Designing a minibinder against a MarR family transcriptional regulator

The binder covers a helix of the target, the loop that follows it and the start of the next helix. This surface mixes arginines and exposed hydrophobic side chains with the polar groups of the loop. The target is a DNA-binding transcriptional regulator of the MarR family, from Actinomycetes.

Target sequence: MGESECDHGRDDVTEAFDEVIRLMIRHLNDHGGLTFPAITCLGRLYRDGPARLTALAAAVGASQPSTSQLVQRLERQGLVARVRDPQDGRASLIVLSDAGRTLVANRLRERHDRLTELLATLSPEDDASLRLAMQVIRPIVRRLTETARRSEAQAGS

Starting binder, 73 residues: SSPLRELLDRSFDVIDNAKESGLFTKSQVRAMIEEVFAEVEAEGPLTDDELDYARHNVKMYFDVVFAGVPDDD

Here is the predicted structure of the unmutated complex.
């Protein structure tokens, strides 16, 4: 038995990303009891700030009536509020409440904490190796993220 | 663990075991997942919102695990 060389050598990077994605989905995510549309809506508000109903409907991929019902439910739960648009006093913006911001931040923190617990199981050697690998990967992933964002903006403009 | 976590873990196990075995088509695995969901839905405590969350996450996991597998059409 000679040295095993992966026949998927050109795909080794993709396989590594898939393994990380599977780890995230299976072991790091926590649902928090919210629907996917609700998580998407709150995440959009957290990431990009106040939004009109039309922008939230686009982000969720749902009709405006369905998104309006979702927003009403989140408002009753105290996770979002409506404010007047300072640029157009006749329009409303949907914003995260303090509770809504805290909920999203806690979900992100919980994922981070689960990952930290897993990382704590590593040998010192594996931990050091992973830290070095991440220093290399982070700026590359940031460039890939910027490229993806530009492509989305160009398709939407 | 919660009933939602149990549903997710059962579904992820079905996907992982089917992929490792190599014995099942994508359509067969999807059918096995639907059976898990039907059984858990009949047993009870999950809301429609929780089921929707689970369906979305299980679909994402399936798509990653079976990405290199051709459709059986």
């Amino acid at each position: 038995m000679g040295e095993s060389e992966c026949d998927h050598g050109r795909d080794d990077v993709t396989e590594a990303f898939d393994e990380v994605i599977r780890l995230m989905i299976r072991h790091l995510n926590d649902h928090g009891g919210l629907t996917f549309p609700a998580i998407t809506c709150l995440g959009r508000l957290y990431r990009d700030g106040p939004a009109r109903l039309t922008a939230l409907a686009a982000a969720v991929g749902a009709s405006q009536p369905s998104t309006s019902q979702l927003v009403q439910r989140l408002e009753r739960q105290g996770l979002v509020a409506r404010v007047r648009d300072p640029q157009d006093g006749r329009a409303s913006l949907i914003v995260l409440s303090d509770a809504g911001r805290t909920l999203v931040a806690n979900r992100l923190r919980e994922r981070h904490d689960r990952l930290t617990e897993l990382l704590a199981t590593l040998s010192p050697e594996d931990d050091a190796s992973l830290r070095l690998a991440m220093q290399v990967i982070r700026p590359i992933v940031r460039r890939l993220t910027e490229t993806a964002r530009r492509s989305e903006a160009q398709a939407g403009s | 663990s919660s009933p939602l976590r149990e549903l997710l873990d059962r579904s992820f196990d079905v996907i992982d075991n089917a992929k490792e075995s190599g014995l099942f088509t994508k359509s067969q695995v999807r059918a096995m997942i639907e059976e898990v969901f039907a059984e858990v839905e009949a047993e009870g405590p999950l809301t429609d919102d929780e089921l929707d969350y689970a369906r979305h996450n299980v679909k994402m996991y399936f798509d990653v695990v079976f990405a290199g597998v051709p459709d059986d059409d």

At the start, the binder's first helix rests Phe12 against target Ile25 and Arg26, while its Asp13 and Asp16 form salt bridges with that arginine. Its third helix runs from target Thr35 and Phe36 at one end to target Asp18, Ile21 and Arg22 at the other. All structures and outcomes here come from computer prediction, not measurement. Each variant is built from, and compared with, the best design so far, called the incumbent.

The first variant changes glutamate 6 to valine and asparagine 57 to leucine, and predicted affinity increases. Binder Asn57 only grazes target Ile25 and Asn29, whereas leucine packs against both, plausibly because a nonpolar side chain suits the isoleucine better than an amide does. Position 6 has no lasting target contact in either form, though neighbouring Arg5 gains a hydrogen bond to target Asn29. Both substitutions are kept.

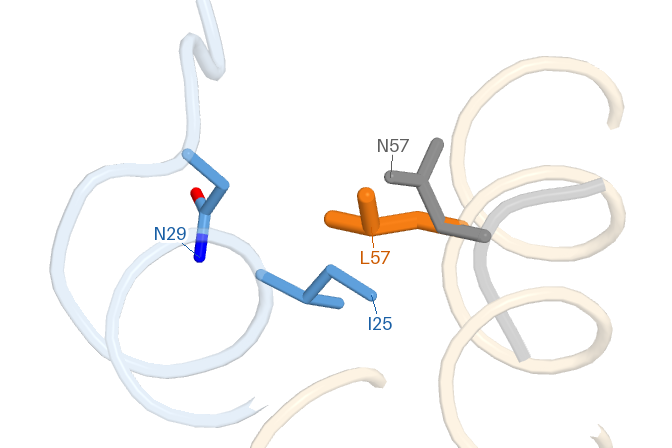
Asparagine 57 to leucine beside target Ile25 and Asn29, with the old side chain gray, the new one orange and target residues blue. Throughout, dashed lines are the polar contacts of just the one model drawn; the discussion ignores those that don't recur across predictions.

With asparagine 17 to aspartate and leucine 57 to asparagine, the design is predicted to bind worse. Position 57 returns to glancing contact, and binder Arg5 loses its hydrogen bond to target Asn29. Since position 17 lies off the interface, the lost leucine packing is the likelier cause.

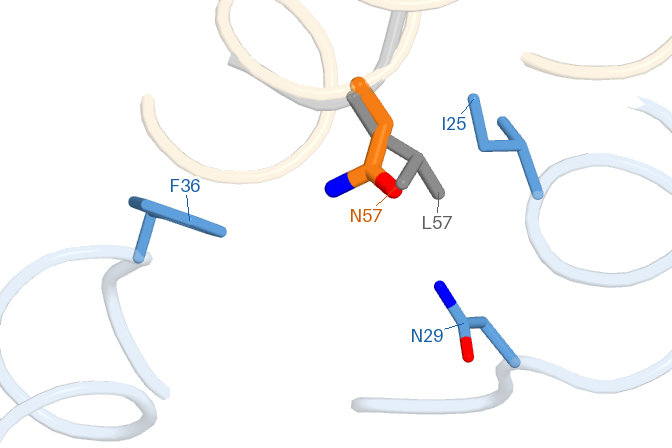
Leucine 57 to asparagine, with target Ile25, Asn29 and Phe36.

Changing aspartate 9 to asparagine and leucine 46 to valine decreases predicted affinity. Residue 9 brushes target Arg26 either way, loop residue 46 stays clear of the target, and binder Arg5 again loses its bond to target Asn29. Removing a negative charge near the target arginine may matter, but the contacts do not settle it.

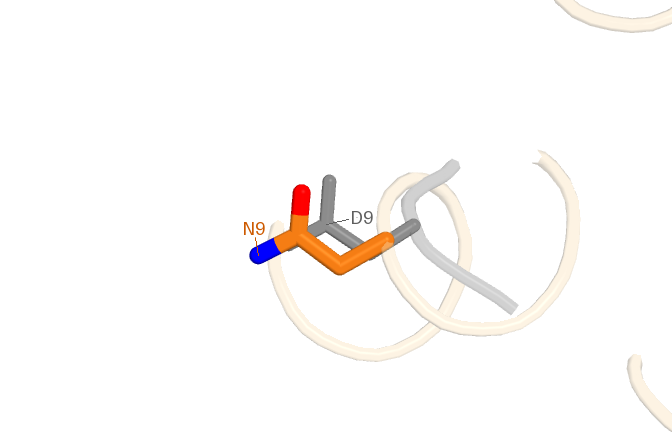
Aspartate 9 to asparagine, with no target residue near enough to draw.

A variant combining aspartate 9 to asparagine with phenylalanine 12 to tyrosine is predicted to bind far worse. In the incumbent, Phe12 lies against target Ile25 and Arg26, where an added hydroxyl might be hard to accommodate. The variant cannot be placed reliably on the target, so that explanation is tentative.

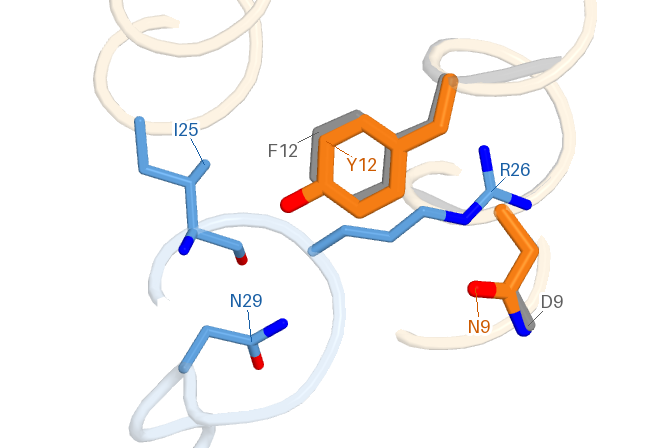
Phenylalanine 12 to tyrosine and aspartate 9 to asparagine, overlaid on the incumbent's pose near target Ile25, Arg26 and Asn29.

Next come leucine 8 to arginine and aspartate 13 to asparagine, and predicted affinity decreases sharply. The salt bridge from binder Asp13 to target Arg26 becomes a hydrogen bond, while residue 8 shifts its light contact from target Asn29 to Arg26. Taking a negative charge from beside an arginine and adding a positive one is probably unfavourable on both counts. Hydrogen bonds from binder Arg5 and Tyr53 to the target loop also disappear.

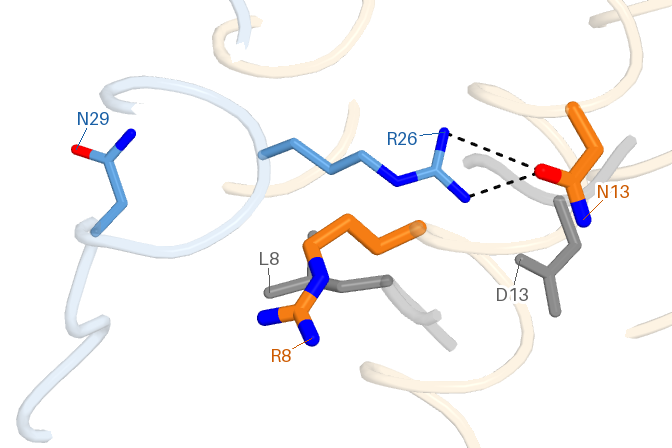
Aspartate 13 to asparagine and leucine 8 to arginine, with target Arg26 and Asn29.

Glutamate 50 to glutamine, together with leucine 57 to tyrosine, gives a design predicted to bind worse. The tyrosine keeps target Asn29 and reaches Phe36 but gives up Ile25, suggesting that the ring cannot sit where leucine does. Residue 50 makes no consistent contact, and binder Arg5 loses its bond to target Asn29.

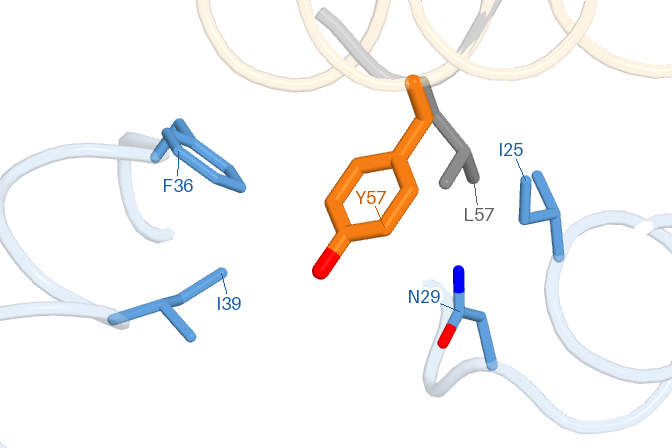
Leucine 57 to tyrosine among target Ile25, Asn29, Phe36 and Ile39.

Changing arginine 5 to serine and valine 6 to glutamate leaves predicted affinity about the same. Serine gives up the hydrogen bond to target Asn29 and only skims His31, while residue 6 remains out of contact. Unless the two effects cancel, neither that bond nor the valine contributes much, which points to Leu57 as the source of the earlier gain. The incumbent stays.

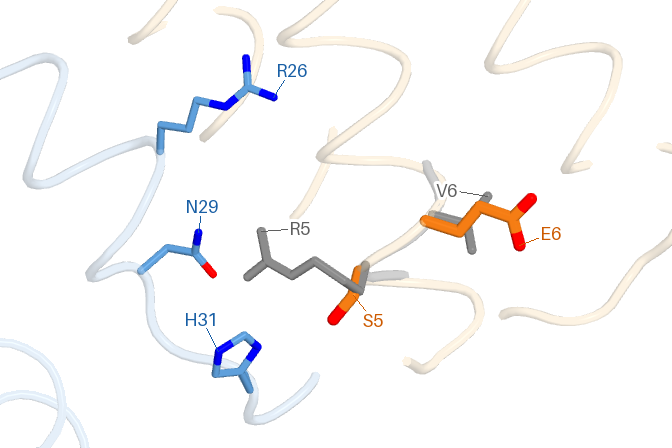
Arginine 5 to serine and valine 6 to glutamate, with target Arg26, Asn29 and His31.

When aspartate 9 to asparagine is paired with phenylalanine 12 to isoleucine, predicted affinity decreases greatly. No dependable bound arrangement emerges. A shorter, branched side chain may fail to cover target Ile25 and Arg26 as the ring does, although both substitutions of Phe12 share the change at position 9 and cannot be judged alone.

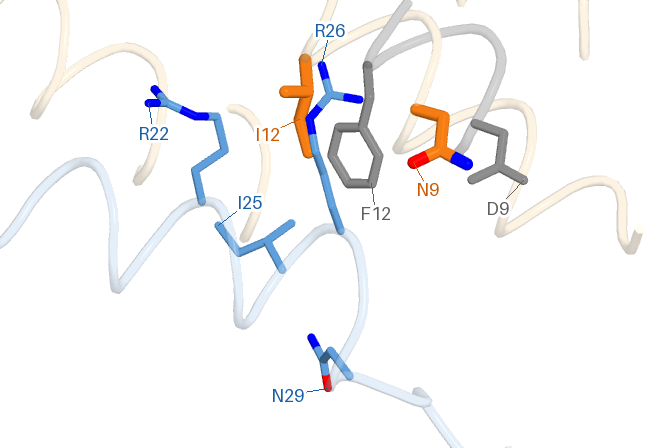
Phenylalanine 12 to isoleucine and aspartate 9 to asparagine, with target Arg22, Ile25, Arg26 and Asn29.

The variant with leucine 4 to lysine and leucine 46 to valine is predicted to bind better. Where Leu4 leans on target His31, lysine hydrogen bonds to the backbone of target Asp30 and Gly32. A flexible side chain ending in an amine suits a loop's exposed carbonyls, and this appears to outweigh the lost contact between binder Tyr53 and target His31. Val46 still makes no steady contact, and its presence here casts suspicion on Asn9 in their earlier pairing. Both substitutions enter the incumbent.

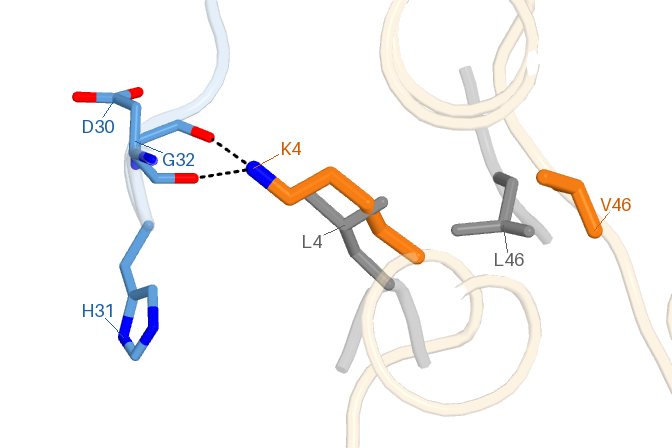
Leucine 4 to lysine and leucine 46 to valine, with target Asp30, His31 and Gly32.

Aspartate 16 to tyrosine with valine 64 to asparagine brings a large decrease in predicted affinity. The first removes an acid paired with target Arg26, and the second puts a polar amide where valine packs against target Asp18 and Ile21. Either could be responsible, and the modelled complex is too uncertain to show new contacts.

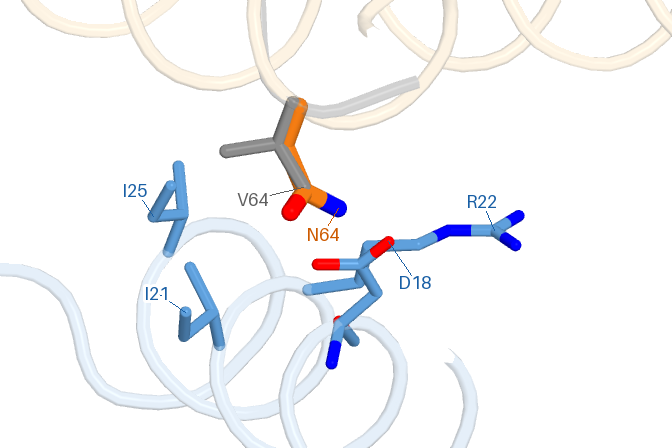
Valine 64 to asparagine, overlaid on the incumbent's pose beside target Asp18, Ile21, Arg22 and Ile25.

After aspartate 13 to lysine and tyrosine 61 to phenylalanine, the design is predicted to bind much worse, with no trustworthy placement. Lysine would be expected to repel target Arg26, the aspartate's partner. That seems more disruptive than removing a hydroxyl from the ring lying on target Arg22 and Ile25, but the two are not separated.

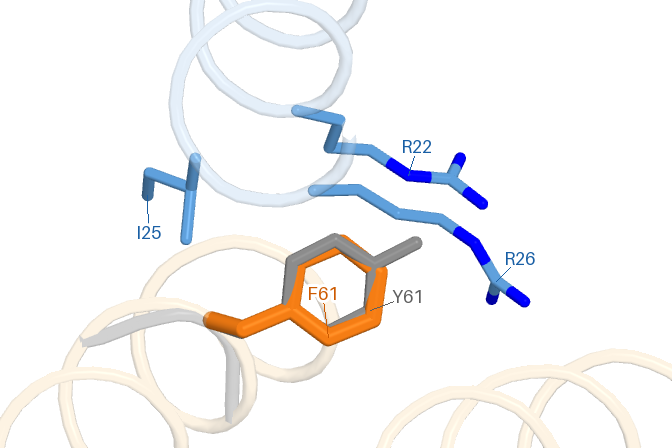
Tyrosine 61 to phenylalanine, overlaid on the incumbent's pose by target Arg22, Ile25 and Arg26.

Changing methionine 60 to tyrosine and valine 65 to tyrosine decreases predicted affinity steeply. Met60 spans target Ile25 and Phe36, but its replacement keeps only Ile25, while residue 65 stays on target Arg22. Binder Tyr61 gains contact with target Arg26, yet binder Lys4 and Asp52 lose target Asp30 and Thr35 respectively. The bulkier rings may shift how the whole binder sits.

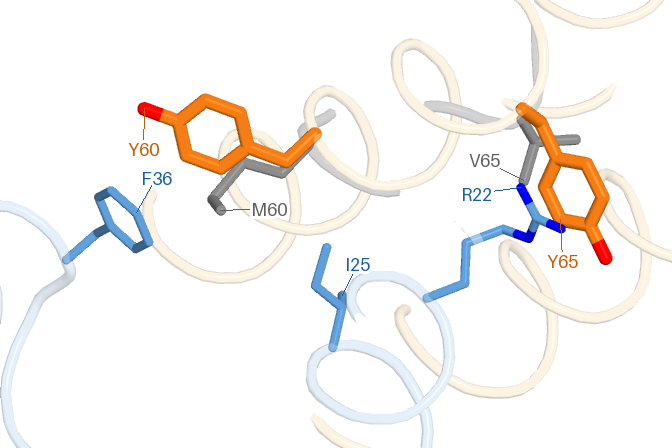
Methionine 60 to tyrosine and valine 65 to tyrosine, with target Arg22, Ile25 and Phe36.

A variant carrying arginine 5 to phenylalanine, aspartate 16 to methionine and aspartate 49 to phenylalanine is predicted to bind far worse. The original residues meet target Asn29 and His31, Arg26, and Thr35 respectively, and where their hydrophobic replacements sit is unresolved. Losing the salt bridge to target Arg26 is one plausible cause.

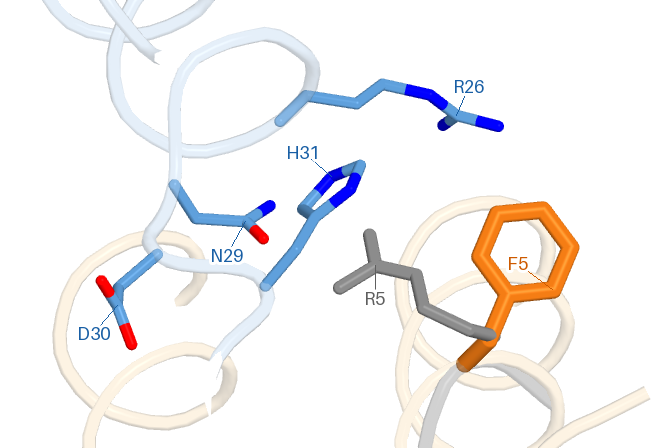
Arginine 5 to phenylalanine, overlaid on the incumbent's pose near target Arg26, Asn29, Asp30 and His31.

With lysine 4 to glutamine and histidine 56 to tyrosine, predicted affinity decreases by a wide margin. Glutamine holds the backbone of target Gly32 but not Asp30, and tyrosine keeps target Phe36 but not Pro37. Binder Asp52 also loses target Thr35 and Phe36, and binder Met60 loses that phenylalanine too, so the fit seems to loosen along this whole stretch.

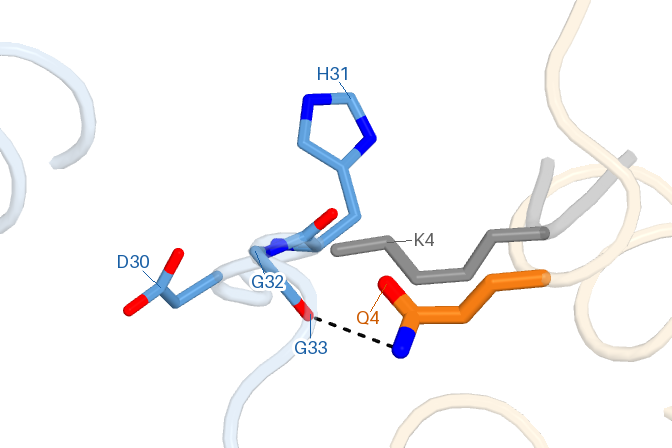
Lysine 4 to glutamine beside target Asp30, His31, Gly32 and Gly33.

Arginine 5 to glutamine, aspartate 52 to histidine and tyrosine 61 to glycine yield a design predicted to bind much worse, with no convincing docked structure. Glycine removes the ring covering target Arg22 and Ile25 and tends to destabilize helices. Histidine may also disturb the aspartate's contacts with target Thr35 and Phe36, so the blame cannot be assigned to one change.

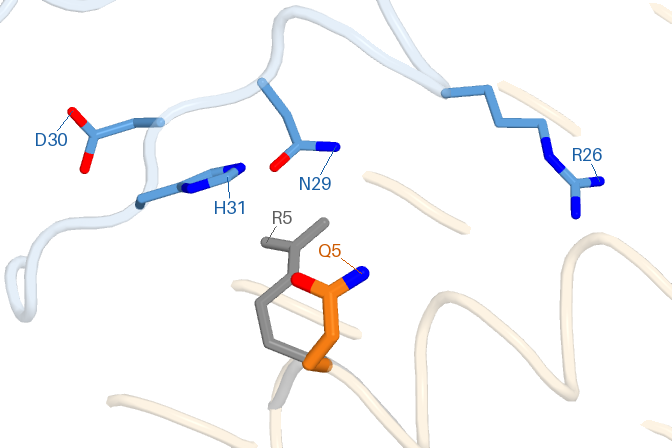
Arginine 5 to glutamine, overlaid on the incumbent's pose by target Arg26, Asn29, Asp30 and His31.

Combining arginine 5 to glutamine, aspartate 48 to glutamate and aspartate 52 to glutamate increases predicted affinity. Gln5 preserves the contacts with target Asn29 and His31, Glu52 preserves those with target Thr35 and the Phe36 backbone, and residue 48 stays off the interface. Elsewhere, binder Tyr53 gains packing against target Asn29 and binder Leu57 against target Phe36, while binder Val64 loses target Ile21. The substituted residues' own contacts do not explain the gain, which may reflect a resettling of the third helix. All three substitutions are kept.

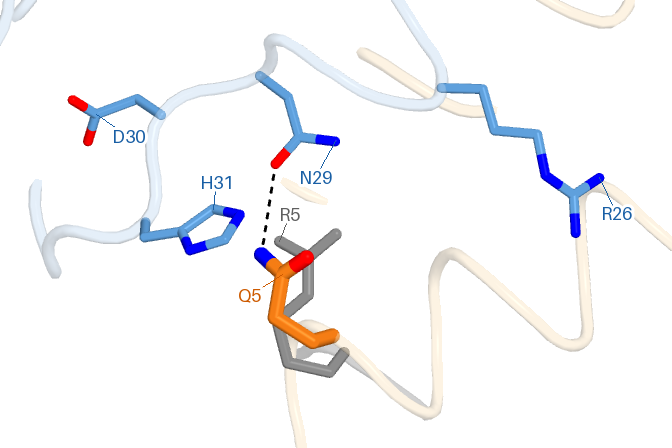
Arginine 5 to glutamine, with target Arg26, Asn29, Asp30 and His31.

This variant is the best overall and is predicted to bind far better than the starting design, with a confidently modelled interface. It carries forward Lys4, Gln5, Val6, Val46, Glu48, Glu52 and Leu57.

Final sequence: SSPKQVLLDRSFDVIDNAKESGLFTKSQVRAMIEEVFAEVEAEGPVTEDELEYARHLVKMYFDVVFAGVPDDD

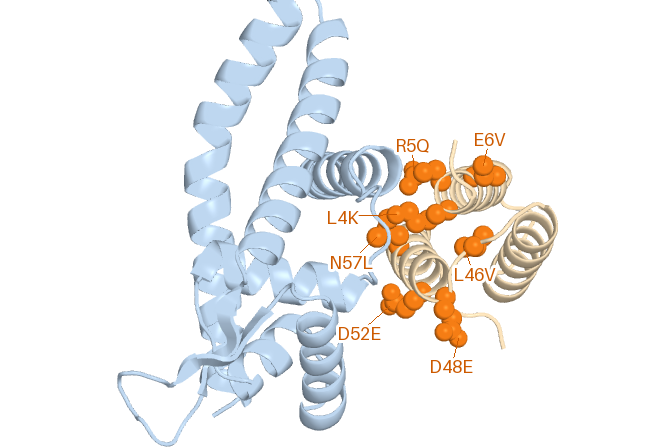
The final complex, with the target pale blue, the binder pale orange and side chains that differ from the start as orange spheres.

The predictions favor a binder that surrounds target Arg26 with acids at positions 13 and 16, and probably 9, alongside phenylalanine at 12. Over target Ile25 and Phe36 they favor nonaromatic hydrophobic side chains, Leu57 and Met60, with binder Tyr61, Val64 and Val65 extending the cover to target Arg22. The target loop's backbone appears best served by lysine at 4, while binder Asp49, Glu52, Tyr53 and His56 hold the region around target Thr35 and Phe36. Position 5 tolerates several polar residues.

Because substitutions come in groups, the warnings are inferences. The predictions argue against removing acids or adding positive charge near target Arg26, replacing binder Phe12, stripping away the packing at 61 or 64, and crowding tyrosines into positions 56, 57, 60 or 65.